The target is a STAS/SEC14 domain-containing protein from Gammaproteobacteria.

Target sequence: MLRIAPFKSDAEHVVPLEVDGEIGAQDFSNIVSTIEKRLEQHDTLRLYVEIKSLGGMSASTVFSELKDSIKHWDRFDKLAVVTDVEGVRTATTVIDKLAPKLECKTYRFDERESARQWVTA

Starting design, a 70-residue minibinder: MSEEMKELKEYLIKLAGSPADPFDKDFLENAEKAGELINKEAKDEEEREELYKLFEETMDRIQELMKKNQ

Here is the predicted structure of the unmutated complex.
């Protein structure tokens, strides 16, 4: 499941997401609709993603499909990923180092406040 | 070097031959598997962080090589 999550900040350019188990096509559709509306109001956006569980999906699948679904990822300049799931940290490192204009950082769940501060800064 | 560290090195070499798209599913899968090996084979928190740092440094070198080959 992928959904828009609560965010303890008034930063409207940050889109807060939660992943908890396998992601369905409707889940992607819902977040894309929200992102498109926010791009009408902001030149660039940021993502804050909490990953509690991937439910048997790989991190590679989630990131690849998220990129394909959004279609305007070049309008994002920061991605914060909060997770304790193995493999996610190295996947986000690849994206951070090789994607132009996008900074990515992974945080453990006990570091969530640092993630919120970084992605809002 | 242990057999697991040789396997990690092989994943890093595959990443060095990467396509231009860092969101490529197979490319990210190699990175994900390298991370799983780091977590499985690290003896403690200190070694785990050292291996993650090595992974990041390797990606820095790959990024530099890609810039030089423009």
């Amino acid at each position: 499941m992928l959904r828009i999550a609560p965010f303890k900040s008034d930063a409207e350019h940050v889109v807060p997401l939660e992943v908890d188990g396998e992601i369905g096509a409707q889940d992607f559709s819902n977040i894309v609709s929200t992102i498109e509306k926010r791009l009408e109001q902001h030149d660039t956006l940021r993502l804050y993603v909490e990953i509690k569980s991937l439910g048997g999906m790989s991190a590679s699948t989630v990131f690849s499909e998220l990129k394909d679904s959004i279609k305007h990822w070049d309008r994002f300049d920061k991605l914060a990923v909060v997770t304790d799931v193995e493999g996610v940290r190295t996947a986000t490192t690849v994206i951070d180092k090789l994607a132009p204009k996008l900074e990515c950082k992974t945080y453990r769940f006990d570091e969530r406040e640092s993630a919120r501060q970084w992605v809002t800064a | 070097m242990s057999e697991e560290m040789k396997e990690l090195k092989e994943y890093l070499i595959k990443l060095a031959g990467s396509p231009a798209d860092p969101f490529d599913k197979d490319f990210l899968e190699n990175a994900e598997k390298a991370g799983e090996l780091i977590n499985k084979e690290a003896k403690d928190e200190e070694e785990r962080e050292e291996l993650y740092k090595l992974f990041e440094e390797t990606m820095d070198r790959i990024q530099e090589l890609m810039k030089k080959n423009q």

The site is mostly helical and takes in target residues from S58 to K67 and from E86 to L102, along with W73. All structures and binding outcomes here are computed rather than measured. Every mutation is in the binder, and each mutant is made from and compared with the current lead, initially the starting design.

## Mutant 1

How does the A31M/Q63Y mutant fare against the target compared with the current lead?

Prediction: It fares worse. In helix 2, binder M31 adds nothing to alanine's contacts with target T90 and V94. In helix 3, binder Y63 still touches target L98 but lacks glutamine's hydrogen bond to the target K97 backbone, and binder M59 loses contact with L98. Either mutation could be responsible.

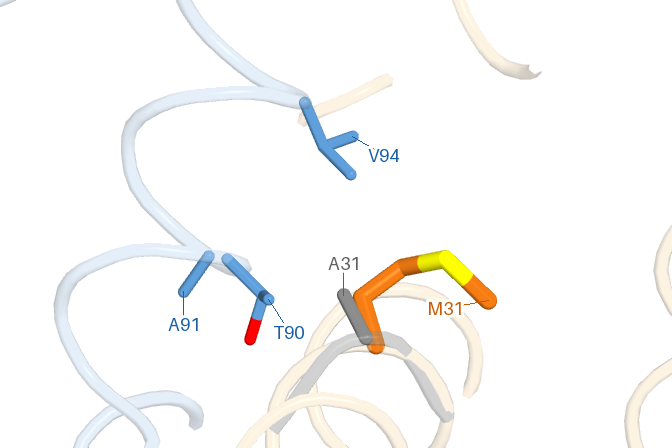
A31M beside target T90, A91 and V94, with the old side chain gray, the new one orange and target residues blue. Here and below, any dashes link polar atoms that lie close in one sampled model; the text counts only contacts that most of the models share.

## Mutant 2

How do K25I and D60A affect this binder?

Prediction: The mutant probably underperforms the current lead. Binder I25, in helix 2, still rests against target S60, T61 and S64 but loses the hydrogen bond to T61. Binder A60, in helix 3, touches target K97 without aspartate's salt bridge. Packing alone seems a poor substitute for these polar interactions.

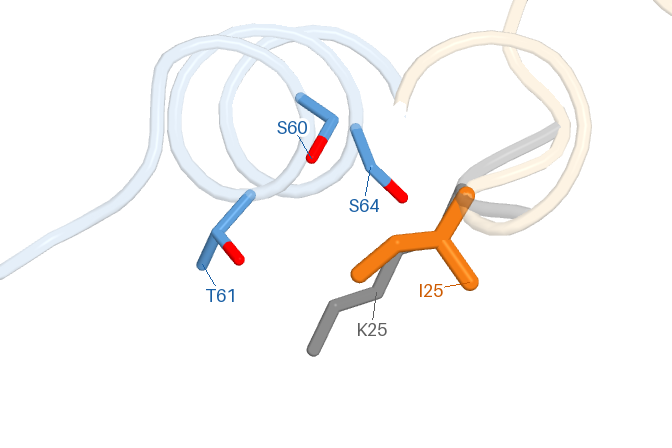
K25I with target S60, T61 and S64.

## Mutant 3

True or false: F23R with E32F would boost affinity for the target?

Prediction: False; predicted affinity falls sharply. In the lead, binder loop residue F23 lies against target K67, W73 and I95, while binder E32, in helix 2, hydrogen-bonds to target A59 and S60. The mutant cannot be placed reliably. Putting a charge among hydrophobic groups and removing a hydrogen-bond acceptor could both be costly.

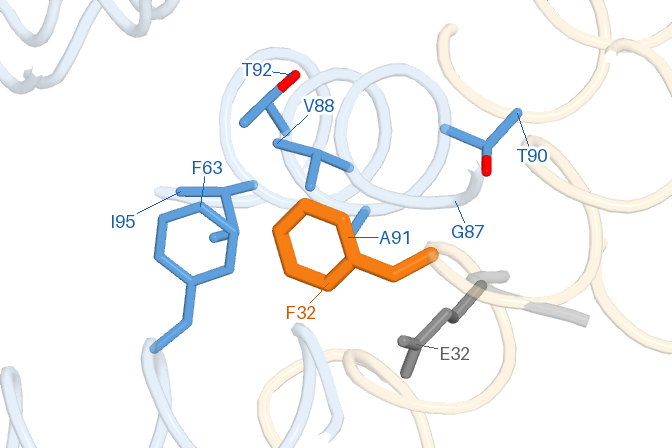
E32F, overlaid on the lead's pose, near target F63, G87, T90, A91 and I95.

## Mutant 4

Are K25R and E49P likely to reinforce the interaction?

Prediction: No, they likely undermine it. Binder R25 keeps lysine's charge yet only grazes target S60, T61 and S64. Binder P49 gives up the salt bridge to target R89, and proline may also disturb helix 3, where binder F55 loses contact with target V94 and binder E56 with target T93.

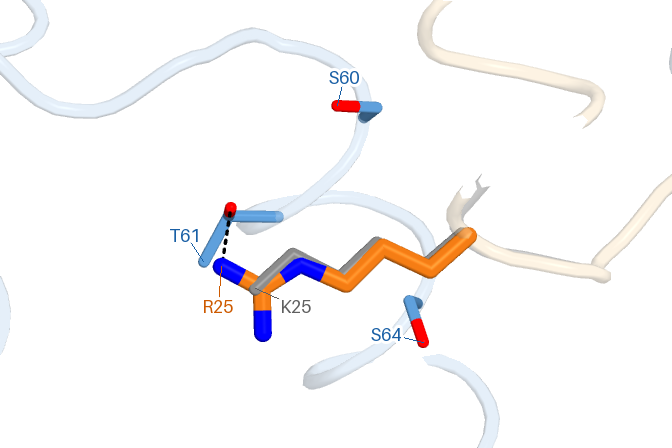
K25R with target S60, T61 and S64.

## Mutant 5

How does L28F/E32T fare against the current lead?

Prediction: It fares far worse. Binder F28, in helix 2, meets the same target residues as leucine: S60, A91, V94 and I95. The shorter binder T32 loses the hydrogen bonds to target A59 and S60, and binder K25 parts from target S60 and T61. Lost polar bonds, added bulk or both may be the cause.

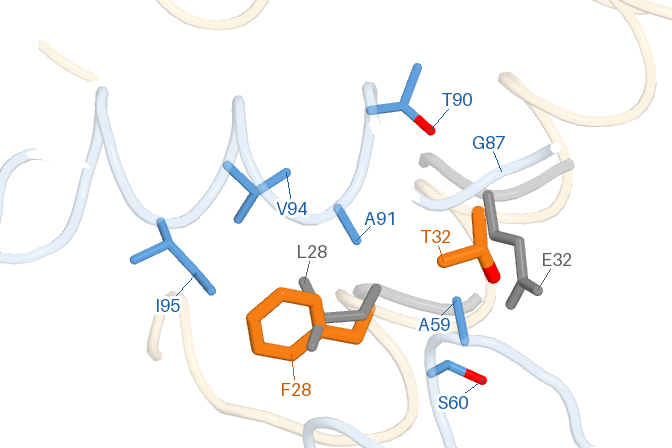
L28F and E32T among target A59, S60, G87, A91, V94 and I95.

## Mutant 6

What effect do K25S and E29I have?

Prediction: The mutant probably falls short of the current lead. Binder S25 appears too short to hold lysine's contacts with target S60, T61 and S64. Binder I29, also in helix 2, merely brushes target S60 as glutamate does, offering no evident compensation.

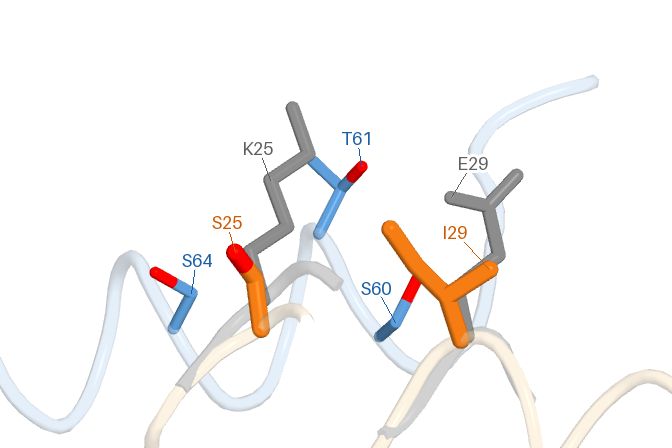
K25S and E29I with target S60, T61 and S64.

## Mutant 7

True or false: Y52F with E56K would raise affinity?

Prediction: False; predicted affinity stays about level. In helix 3, binder F52 keeps tyrosine's contacts with target R89 and T90, suggesting the hydroxyl is dispensable. Binder K56 still touches target T93 but loses the salt bridge to target K97. New contacts, from binder L28 to target F63 and from binder I38 and R48 to target E86, may offset this and some packing lost elsewhere. Neither mutation is kept.

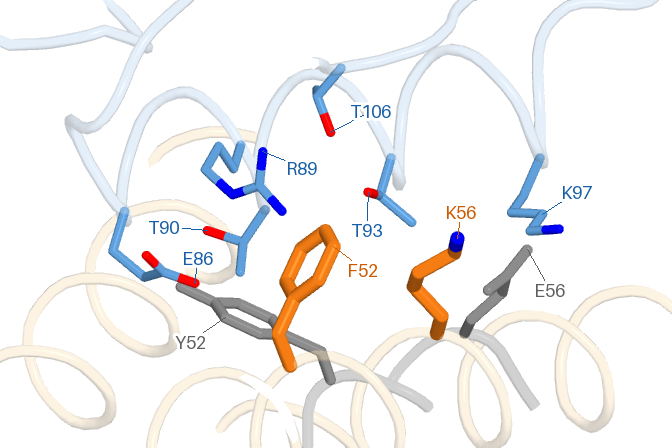
Y52F and E56K with target E86, R89, T90, T93 and K97.

## Mutant 8

Is the interaction likely to be reinforced by D21Q and Q63Y?

Prediction: No, it is likely undermined. In the binder loop, neutral Q21 cannot form aspartate's salt bridge with target K67. Binder Y63 again lacks the hydrogen bond to the target K97 backbone, and the one from binder K25 to target T61 disappears too.

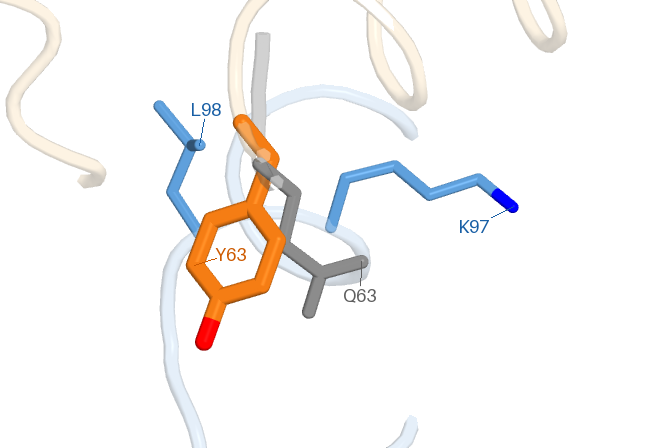
Q63Y with target K97 and L98.

## Mutant 9

How does E36I/N39E fare compared with the current lead?

Prediction: It fares better and becomes the current lead. In helix 2, binder I36 settles against target E86, which the old glutamate hardly reaches. Binder E39 keeps asparagine's contact with E86 but brings a like charge close, normally a penalty. The added packing may outweigh this, although neither mutation is tested alone.

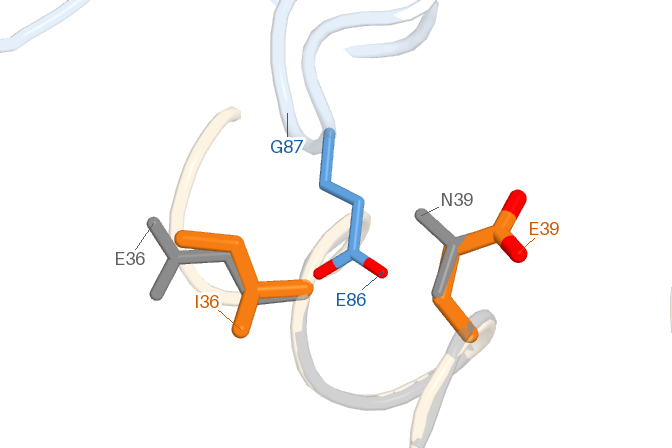
E36I and N39E with target E86 and G87.

## Mutant 10

How do P22M and F23T affect the binder?

Prediction: The mutant probably underperforms the current lead. Binder P22 lies against target L98 and A99, and binder F23 against target K67, W73 and I95; neither replacement keeps a stable contact. The salt bridge to target K67 shifts from binder D21 to D24, suggesting that the loop rearranges without its rigid proline and aromatic ring.

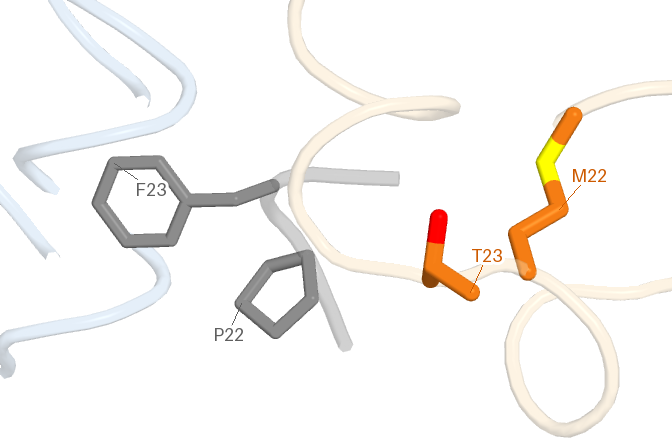
P22M and F23T, with the old binder overlaid on the new pose and no target residue near enough to draw.

## Mutant 11

True or false: E29L with G35H would strengthen binding?

Prediction: False; computed affinity drops steeply, and no dependable binding arrangement emerges. In the lead, binder E29 only skims target S60, whereas the backbone of binder G35, in helix 2, hydrogen-bonds to target T90. Glycine allows a close approach that histidine plausibly blocks.

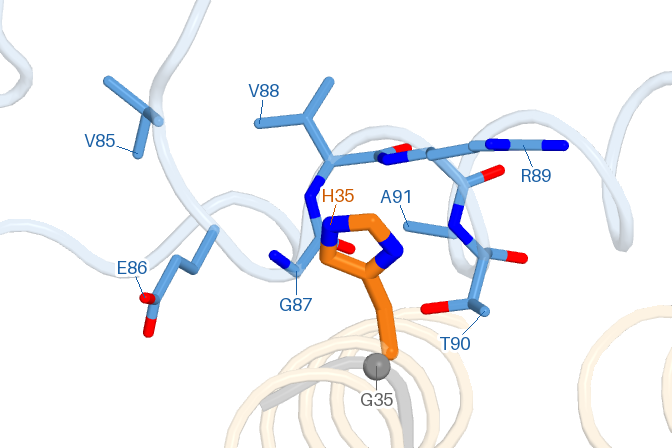
G35H, overlaid on the lead's pose, beside target V85 through A91.

## Mutant 12

Are A31L and I36Y likely to reinforce the interaction?

Prediction: No, they likely undermine it severely. In the lead, binder A31 sits against target T90 and V94, and binder I36 against target E86. Larger side chains may crowd this face of helix 2, but the mutant's placement is too uncertain to confirm that.

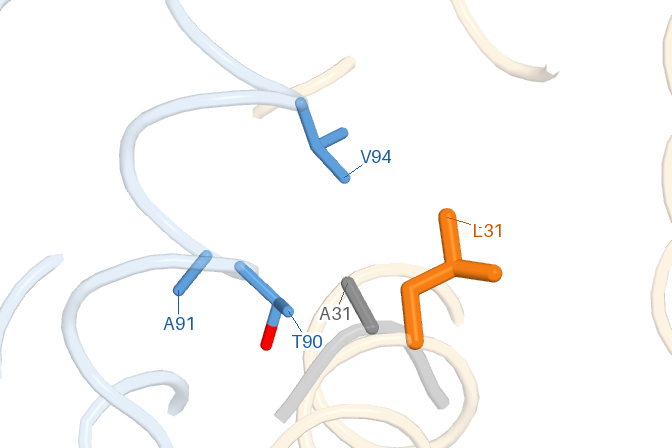
A31L with target T90, A91 and V94.

## Mutant 13

Briefly, how does F23Y/Q63Y fare against the current lead?

Prediction: It fares better, and both mutations carry forward. Binder Y23 keeps the ring's contacts, reaches target A99 and hydrogen-bonds to target W73, presumably through its hydroxyl. Binder Y63 touches target L98 and P100 but gives up the bond to the target K97 backbone. The gain comes despite lost salt bridges from binder D21 and E56. Since Q63Y also appears in two poorer mutants, F23Y is the likelier contributor, though it is not isolated.

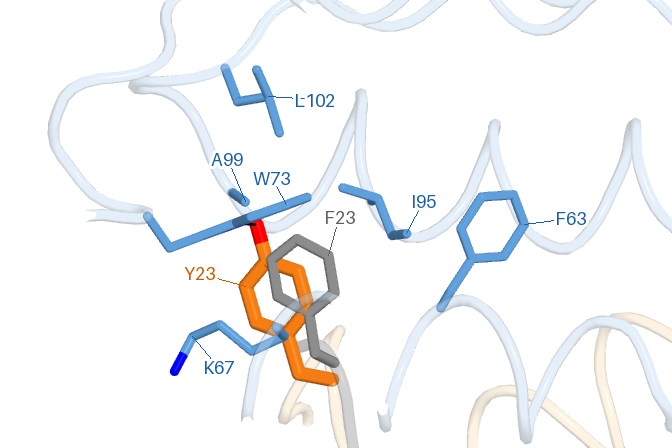
F23Y among target F63, K67, W73, I95, A99 and L102.

## Mutant 14

What effect do L15M and M66K have?

Prediction: The mutant probably outperforms the current lead, and it takes over. Binder M15, in helix 1, gains a faint contact with target V94, while binder K66, in helix 3, loses methionine's faint contact with target L98. Binder Y23 gains a backbone hydrogen bond to target S64, and binder I62 leaves target L98. These shifts do not clearly explain the gain.

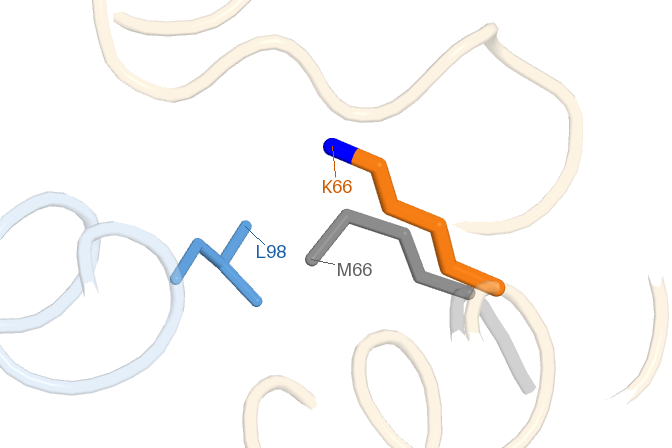
M66K with target L98.

## Mutant 15

True or false: E32F with E56G would boost affinity?

Prediction: False; expected affinity goes far down, and the mutant has no reliable placement. Phenylalanine cannot reproduce binder E32's hydrogen bonds to target A59 and S60. Glycine at binder position 56 removes a side chain that touches target T93 and may loosen helix 3.

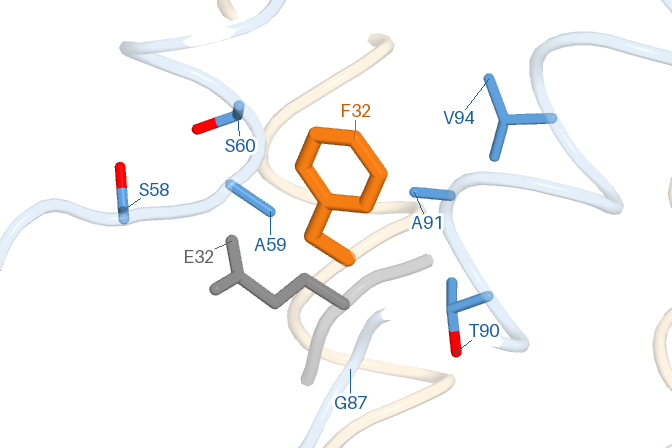
E32F with target S58, A59, S60, G87, T90 and A91.

## Mutant 16

Is the interaction likely to be reinforced by A20L and K40R?

Prediction: No, it is likely undermined. Binder loop residue L20 meets target L98 more fully than alanine, and binder R40, in helix 2, just reaches target E86. Binder P22 and A31 also gain packing, while binder M59 loses contact with target K97. The contacts offer no clear reason for the decline.

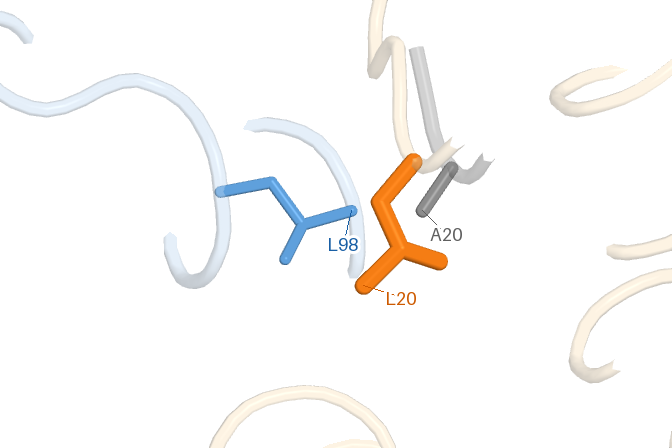
A20L with target L98.

## The resulting design

Mutant 14 is the best overall and is predicted to bind far better than the starting design. It carries L15M, F23Y, E36I, N39E, Q63Y and M66K.

Final sequence: MSEEMKELKEYLIKMAGSPADPYDKDFLENAEKAGILIEKEAKDEEEREELYKLFEETMDRIYELKKKNQ

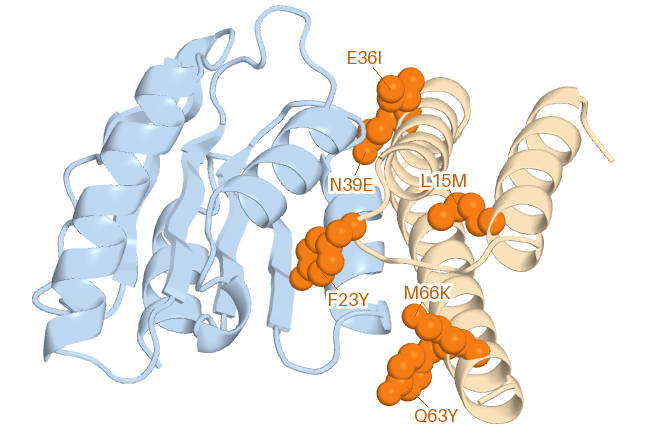
The final complex, with the target pale blue, the binder pale orange and side chains that differ from the start as orange spheres.

## What this target wants

The predictions favor a hydrophobic center with polar bonds around it, although paired mutations make each position's role an inference. Binder P22, F27, L28, F55, M59 and Y63 cover the target surface around V94, I95 and L98. Binder position 23 suits an aromatic ring, with tyrosine adding a hydrogen bond to target W73. Either tyrosine or phenylalanine seems to serve at binder position 52, against target R89 and T90, and binder I36 with E39 is favored beside target E86.

Among the polar positions, the predictions favor binder E32 for its bonds to target A59 and S60, and binder K25 for its bond to target T61. Every mutant replacing E32 fares far worse, and every one replacing K25 fares worse. The best design also keeps salt bridges from binder E49 to target R89 and from binder D60 to target K97, whereas those from binder D21 and E56 appear expendable.

The predictions weigh against enlarging binder A31 or G35, where helix 2 runs close to target T90, against removing the ring at binder position 23, and against putting proline or glycine at the contact positions of helix 3.